The target is the C-deglycosylation enzyme beta subunit from Eubacteriales; the sequence used here may be a single domain of it.

Target sequence: MATAKAIPLRLNFVDVVCDDSLKHLYVNGKKAGCQFDVRLSYYRGHFLSVIDRLEVEIDGEKISQEAISFCLRDEEYGIAQLHDLVSVFWPIAEPATIKVLKKGGFTAGEHDINFILYFRSPYMIVGPDLYMPIDSCGRKVLTLAEI

The binder is a 76-residue helical minibinder, and it starts from this sequence.

Starting design: QNEEEEYERDYNLEFEMKNFKKLLERMKKNFPDYGDDLDEIEKEFEKAVKEGDLDEAEKIFDMMLLALYFMMQENQ

A model of the two together, with the target as the first chain:
Amino acid sequence: MATAKAIPLRLNFVDVVCDDSLKHLYVNGKKAGCQFDVRLSYYRGHFLSVIDRLEVEIDGEKISQEAISFCLRDEEYGIAQLHDLVSVFWPIAEPATIKVLKKGGFTAGEHDINFILYFRSPYMIVGPDLYMPIDSCGRKVLTLAEI
Amino acid sequence: QNEEEEYERDYNLEFEMKNFKKLLERMKKNFPDYGDDLDEIEKEFEKAVKEGDLDEAEKIFDMMLLALYFMMQENQ
Repeated sequence: MATAKAIPLRLNFVDVVCDDSLKHLYVNGKKAGCQFDVRLSYYRGHFLSVIDRLEVEIDGEKISQEAISFCLRDEEYGIAQLHDLVSVFWPIAEPATIKVLKKGGFTAGEHDINFILYFRSPYMIVGPDLYMPIDSCGRKVLTLAEI
Repeated sequence: QNEEEEYERDYNLEFEMKNFKKLLERMKKNFPDYGDDLDEIEKEFEKAVKEGDLDEAEKIFDMMLLALYFMMQENQ
């Protein structure tokens, strides 16, 4: 029986969710969410267009896609934009910042950050119309300061 | 714009060597009967890196990833 379900390859080359990176996000001086930094868990970088899935859960709650932004080199992209970004390269040495909008922001203290990222390696064909799926997920409890 | 050259400029030989060793240790743990074959592949990778043949080093790395991928699909 041929299976269409490919199990993404998880490599654990890096600590995906960066230590000490959880910060408040402010809009017009008011708390409006949070942000944290992530690394791509692979041996080389890739263009953003190869990202197949990017999701965020905080304290067990799934964050709506519209509330998530991917930031790299001072440019901010919506998740729905990523598939079009064929020329924006994400190197393994450079963390990206994930911004999460939430009315009123997040409370200070510990938060369970679950970052979900699957991408495809465009150089690695593993079946008809299928590139090798790579699992670059990470999960970490981070502390959010009062300010 | 030279996107592939930017990609390769981020290519770090120390990081690649470290990650290849992590991959190789994972393969040896999961597939202990292949230890001698994996040792030979390690020698080939190290030679490619030592000679500065980054294209060959990446090909060897990709072949190891492919092998691990298919072995994991069968064994879960």

The binding effects are computed, not measured: both the complexes and their rankings come from models, so whether any design truly binds is unknown.

In the starting model, two binder helices cover a largely greasy target surface. From helix 1, Phe15 rests against target Val14, Tyr43 and Ile92, while Lys22 and Arg26 hydrogen-bond to the backbone of target Phe13 and Arg10. From helix 3, Phe61, Leu65, Leu66, Leu68, Tyr69, Phe70 and Met72 form a mostly hydrophobic face over target Leu9, Leu11, Phe13, Tyr42, Tyr43, Val126, Met124, Met132 and Pro133. Polar contacts sit at the rim: binder Glu58 forms a salt bridge with target Arg44, Asp62 hydrogen-bonds to target Tyr43, and Gln73 hydrogen-bonds to the backbone of target Ile7. Each mutant below is compared with the best design so far.

## Mutant 1: N19M

The substitution N19M, on binder helix 1, is expected to enhance affinity, so Met19 is carried forward. Asn19 already touches target Phe13, and Met19 keeps that contact. The likely benefit is that a longer, greasy side chain suits an aromatic neighbor better than a polar amide does. Binder Asp10 also gains hydrogen bonds to the backbone of target Gly45 and Ile92 and a contact with target Phe89, which may contribute.

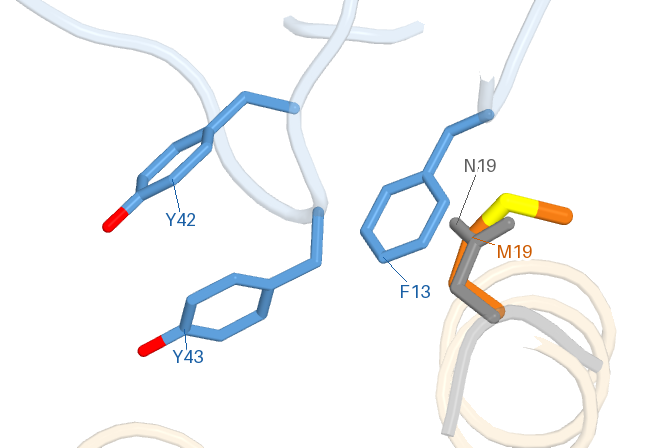
Close-up of N19M, with the old side chain in gray, the new one in orange and target residues Phe13, Tyr42 and Tyr43 in blue. Each close-up shows one of several predicted models, with close polar atoms joined by dashes; some don't hold up in repeat predictions, and the text doesn't count them.

## Mutant 2: D36G

D36G, on binder helix 2, is expected to leave affinity about unchanged, and Asp36 stays. Neither Asp36 nor Gly36 has a steady contact with the target, which probably explains the small effect. Elsewhere, the hydrogen bond from binder Asp10 to the backbone of target Gly45 and the contact between binder Met72 and target Leu9 disappear, without a clear change in the ranking.

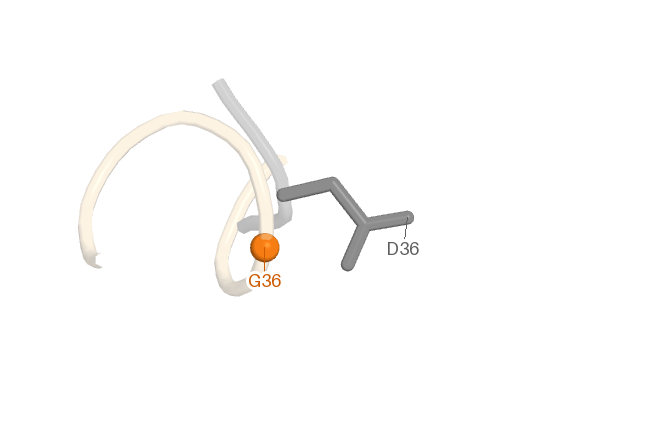
Close-up of D36G, where no target residue is close enough to be drawn.

## Mutant 3: L66Y

On binder helix 3, the substitution L66Y is expected to enhance affinity, and Tyr66 joins Met19 in the best design so far. Leu66 touches target Met124 and Met132. Tyr66 keeps both, reaches target Val126 as well, and hydrogen-bonds to the backbone of target Ile125. A larger aromatic side chain plausibly covers more of this hydrophobic patch; whether the new hydrogen bond matters cannot be told from this mutant alone. The gain comes even though binder Asp10 loses its hydrogen bond to the backbone of target Gly45.

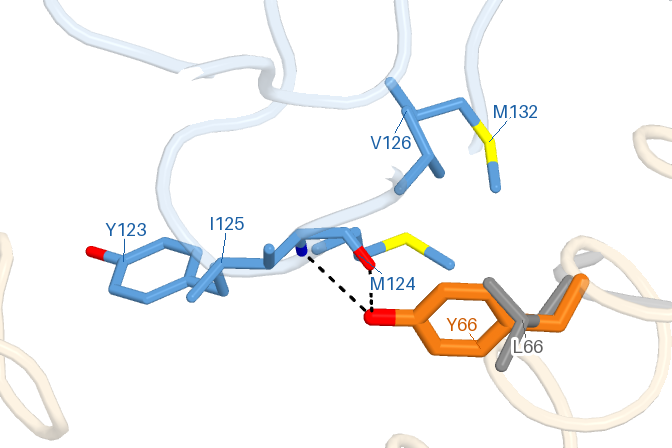
Close-up of L66Y, with target residues Tyr123, Met124, Ile125, Val126 and Met132.

## Mutant 4: E58D

E58D, near the start of binder helix 3, is expected to enhance affinity, so Asp58 is carried forward too. Glu58 holds a salt bridge with target Arg44, and the shorter Asp58 keeps it. The negative charge clearly still suits this basic neighbor, but that contact does not explain why Asp ranks above Glu. The one other recorded difference is that binder Asp10 regains its hydrogen bond to the backbone of target Gly45, a possible but unproven contribution.

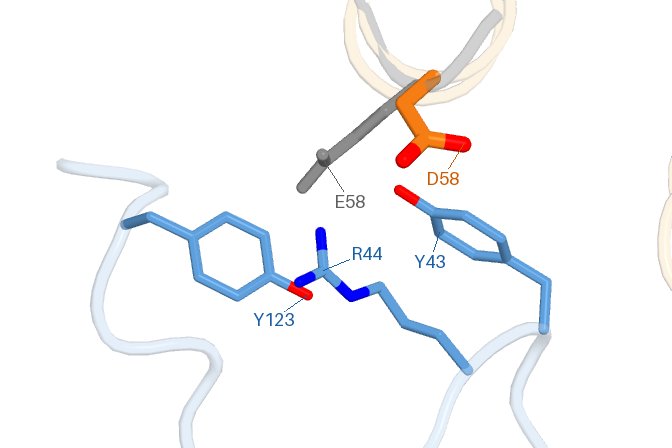
Close-up of E58D, with target residues Tyr43, Arg44 and Tyr123.

## Mutant 5: Y7K

With Y7K, in the loop before binder helix 1, affinity is expected to stay about the same, and Tyr7 is retained. Tyr7 hydrogen-bonds to target His46 and lies against target His46, Phe47, Pro122 and Tyr123. Lys7 gives up nearly all of this, keeping only a marginal contact with Tyr123. Binder Asp10 gains a contact with target Ile92. The lost contacts look substantial, yet the ranking barely responds, so this loop position probably contributes less than its contact list suggests.

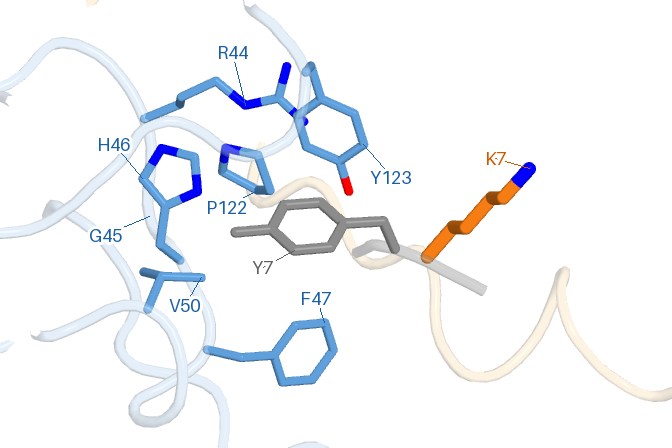
Close-up of Y7K, with target residues Arg44, Gly45, His46, Phe47, Val50, Pro122 and Tyr123.

## Mutant 6: Y66F

Returning to binder helix 3, the mutant Y66F is expected to have no clear effect on affinity, and Tyr66 stays. Phe66 still touches target Met124, Val126 and Met132, but without a hydroxyl it loses the hydrogen bond to the backbone of target Ile125. Since the ranking holds, the aromatic ring probably matters more here than that hydrogen bond.

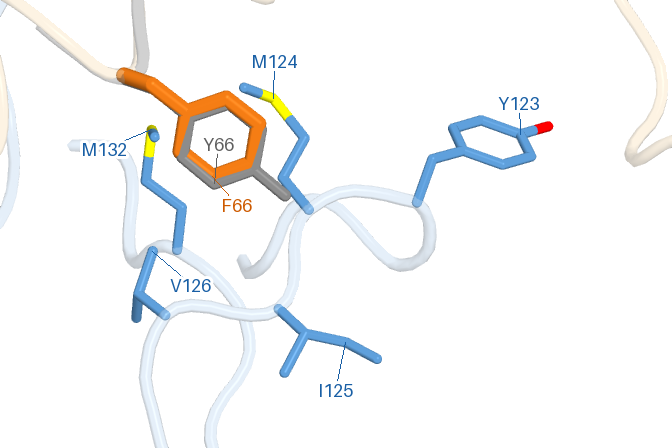
Close-up of Y66F, with target residues Tyr123, Met124, Ile125, Val126 and Met132.

## Mutant 7: L65F

L65F, also on binder helix 3, is expected to reduce affinity by a large margin, and Leu65 is kept. In the best design so far, Leu65 is surrounded by target Leu9, Leu11, Tyr42, Tyr43, Met124 and Met132. Phe65 loses Leu9, gains Phe13 and keeps the rest. The contact list alone does not account for so large a drop. One possible reason is size: the bulkier ring may be hard to accommodate in a spot already crowded by six target residues.

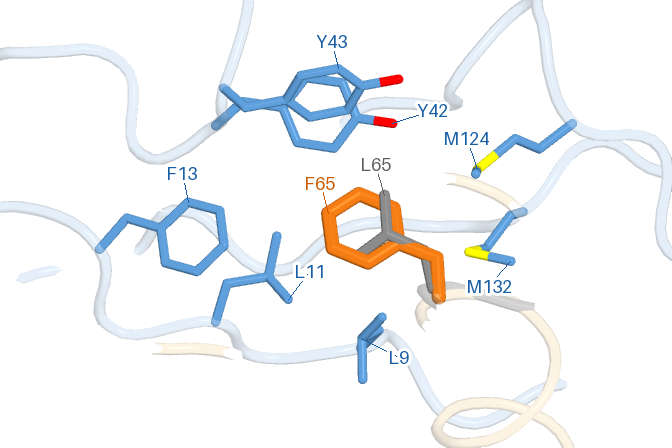
Close-up of L65F, with target residues Leu9, Leu11, Phe13, Tyr42, Tyr43, Met124 and Met132.

## Mutant 8: G52E

The substitution G52E, in a binder loop, is expected to leave affinity essentially unchanged, and Gly52 remains. Neither residue makes a steady contact with the target, and no other contact changes. The added negative charge probably sits too far from the interface to matter to binding.

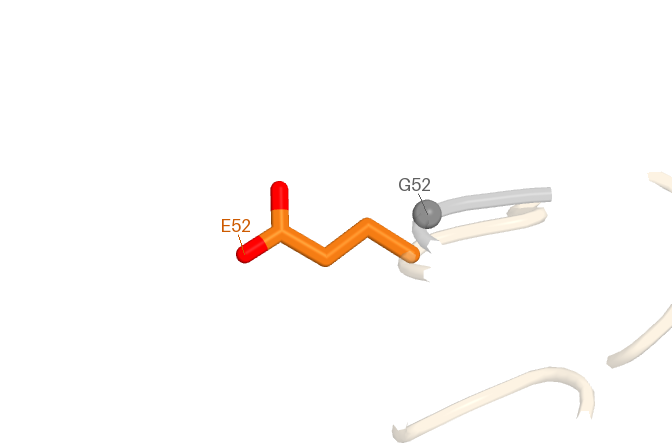
Close-up of G52E, where no target residue is close enough to be drawn.

## Mutant 9: E3K

E3K, close to the binder's N-terminus, is likewise expected to make little difference to affinity, so Glu3 stays. The substitution reverses a charge, but neither Glu3 nor Lys3 has a steady target contact. With no target partner nearby, the change of sign probably has little to act on.

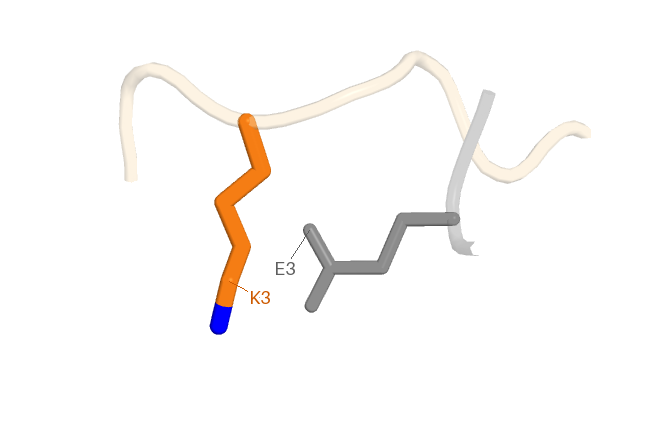
Close-up of E3K, with the old binder laid onto the new pose and no target residue close enough to be drawn.

## Mutant 10: M72A

Toward the end of binder helix 3, M72A is expected to keep affinity about the same, and Met72 is retained. Met72 touches target Leu9; the much smaller Ala72 loses that contact and only grazes target Ile7. Binder Leu68 and Tyr69 also lose their contacts with Leu9. The steady ranking suggests that contact with Leu9 at this edge of the interface adds little to the prediction.

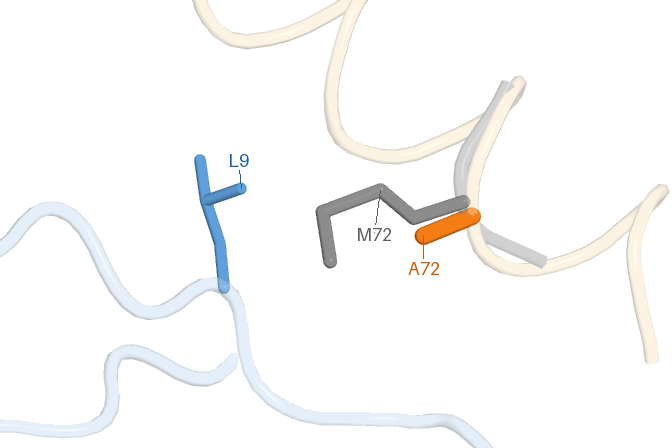
Close-up of M72A, with target residue Leu9.

## Mutant 11: F15N

F15N, on binder helix 1, is expected to reduce affinity, and Phe15 is kept. Phe15 touches target Val14, Tyr43 and Ile92, whereas Asn15 has no steady target contact. A small polar side chain is probably a poor replacement for an aromatic one among these neighbors. The surroundings rearrange too: binder Arg9 and Glu16 lose their contacts with target Arg44 and Tyr43, while binder Glu3, Glu6 and Tyr7 pick up contacts with target Phe47, Phe89 and Arg44. These new contacts do not make up for the loss in the ranking.

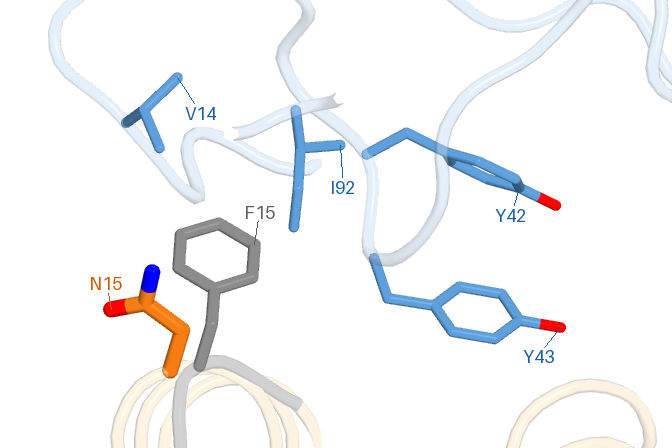
Close-up of F15N, with target residues Val14, Tyr42, Tyr43 and Ile92.

## Mutant 12: F61Y

F61Y, on binder helix 3, is expected to reduce affinity sharply, so Phe61 stays. Phe61 lies against target Phe13 and Tyr43; Tyr61 keeps Tyr43 but loses Phe13. The added hydroxyl is the only chemical difference, and a polar group may be unwelcome in this greasy spot. Contacts from binder Asp10 to target Phe89, and from binder Phe15 and Glu16 to target Tyr43, are lost as well, so the disturbance reaches beyond position 61.

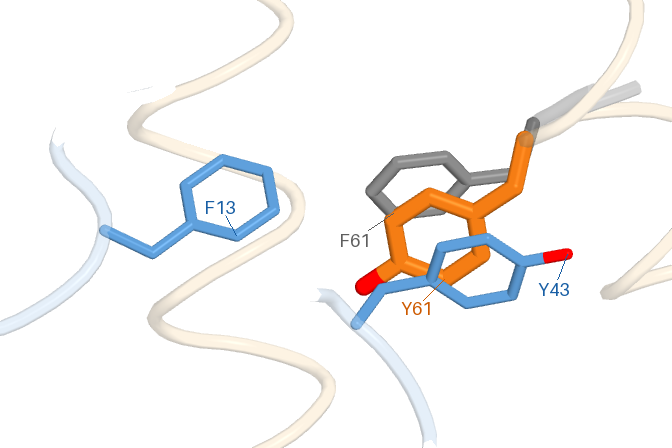
Close-up of F61Y, with target residues Phe13 and Tyr43.

## Mutant 13: R9E

In the loop before binder helix 1, R9E is expected to reduce affinity, and Arg9 is retained. This runs against simple charge counting: Arg9 sits close to target Arg44, a like charge, and Glu9 could in principle suit it better. In the model, however, Glu9 makes no steady target contact, while Arg9 rests against Arg44. The loss of that contact may outweigh the relief of repulsion.

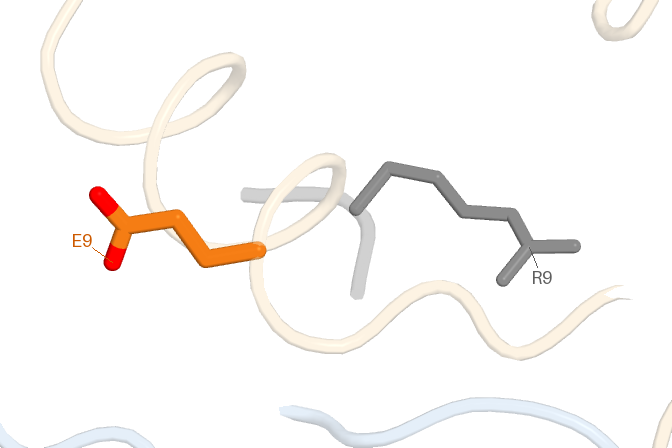
Close-up of R9E, with the old binder laid onto the new pose and no target residue close enough to be drawn.

## Mutant 14: Y69P

Y69P, in binder helix 3, is expected to reduce affinity by a large margin, and Tyr69 stays. Tyr69 touches target Leu9, Val126, Met132 and Pro133; Pro69 touches only target Ile125. The whole binder also shifts on the target, and the contacts of binder Arg9 with target Arg44 and the hydrogen bond from Lys22 to the backbone of target Phe13 are lost. Proline generally disrupts helices, which is a likely reason for so broad an effect.

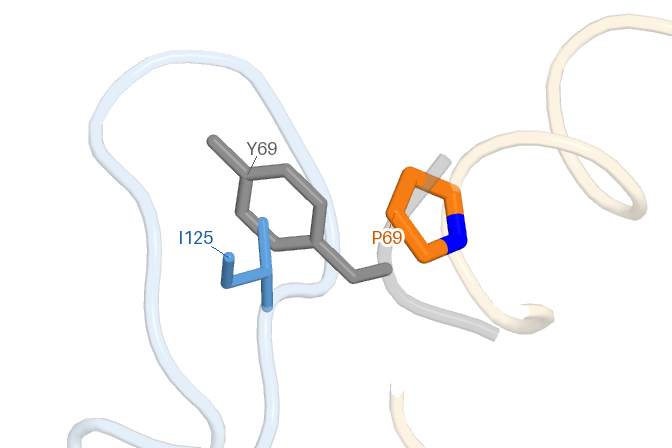
Close-up of Y69P, with the old binder laid onto the new pose and target residue Ile125.

## Mutant 15: F15L

At position 15 again, F15L is expected to reduce affinity, and Phe15 is kept. Leu15 is hydrophobic, but it holds only target Ile92 of the original three neighbors and adds Ala93, losing Val14 and Tyr43. The smaller, non-aromatic side chain probably fills this site less well. Binder Arg9 and Asp10 also lose contacts with target Arg44, Gly45 and Phe89, while binder Tyr11 gains one with Ala93.

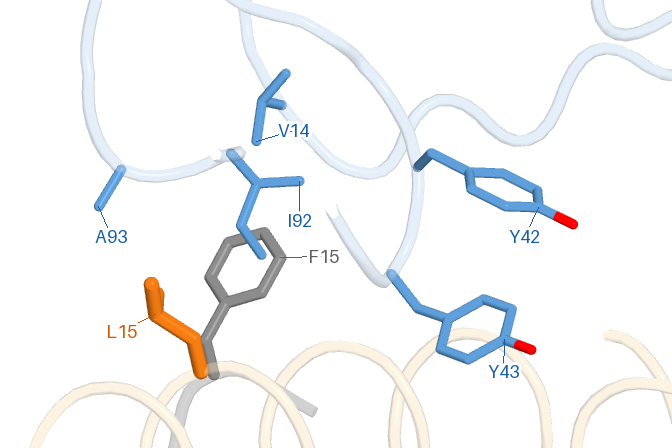
Close-up of F15L, with target residues Val14, Tyr42, Tyr43, Ile92 and Ala93.

## Mutant 16: Y7E

Y7E, in the binder's N-terminal loop, is expected to leave affinity about level, and Tyr7 remains. Glu7 gives up the hydrogen bond to target His46 and the contacts with His46, Phe47, Pro122 and Tyr123, but forms a salt bridge with target Arg44. Binder Met19 loses its contact with target Tyr43. The new charge pairing may offset what is lost.

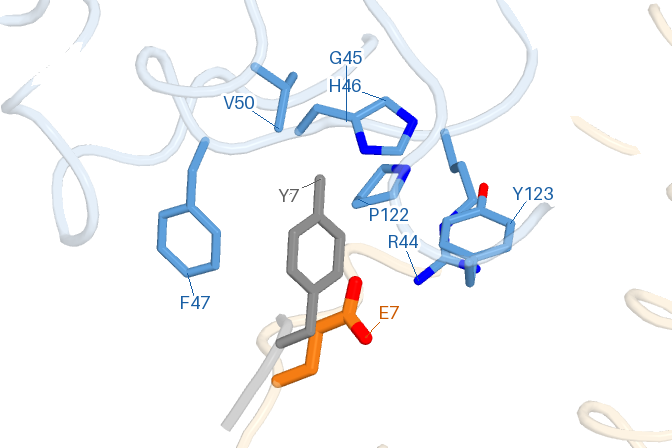
Close-up of Y7E, with target residues Arg44, Gly45, His46, Phe47, Val50, Pro122 and Tyr123.

## The best design overall

The best design combines N19M, L66Y and E58D. It is expected to enhance affinity by a large margin over the starting design, and its modeled interface is confident.

Final design: QNEEEEYERDYNLEFEMKMFKKLLERMKKNFPDYGDDLDEIEKEFEKAVKEGDLDEADKIFDMMLYALYFMMQENQ

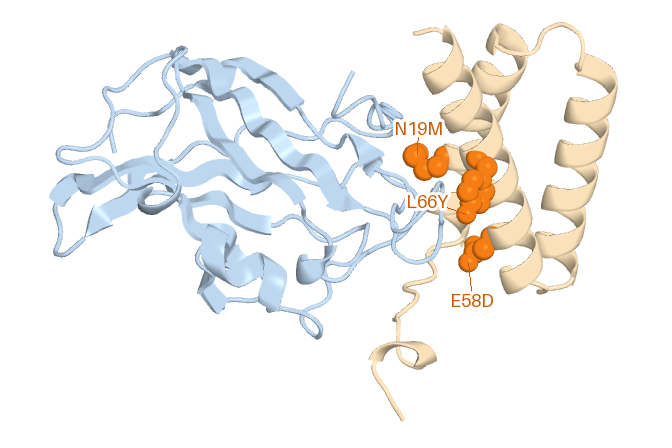
The whole final complex, with the target in pale blue, the binder in pale orange and the side chains that differ from the start as orange spheres.

## What this target wants from a binder

The predictions favor a hydrophobic, well-fitted core with charged and polar groups at its rim. On binder helix 3, position 61 favors Phe over Tyr beside target Phe13 and Tyr43, and position 65 favors Leu over the larger Phe. Position 66 favors an aromatic side chain near target Met124, Val126 and Met132; Tyr and Phe rank alike there, so the hydrogen bond to Ile125 seems optional. Position 69 carries a Tyr with four target contacts, and proline there is best avoided.

On helix 1, position 15 favors Phe over both Leu and Asn, and position 19 favors Met over Asn beside target Phe13. Near target Arg44, an acid at position 58 fits, with Asp ranked above Glu for reasons the contacts leave open. Position 9 favors Arg over Glu despite the like charge, a caution against designing by charge alone.

Positions 7 and 72 tolerate the substitutions tried, even when contacts are lost, and positions 3, 36 and 52 lie away from the interface. A contact list is therefore a guide, not a tally: the predictions favor protecting the tightly matched core first, and they leave more freedom at the edges.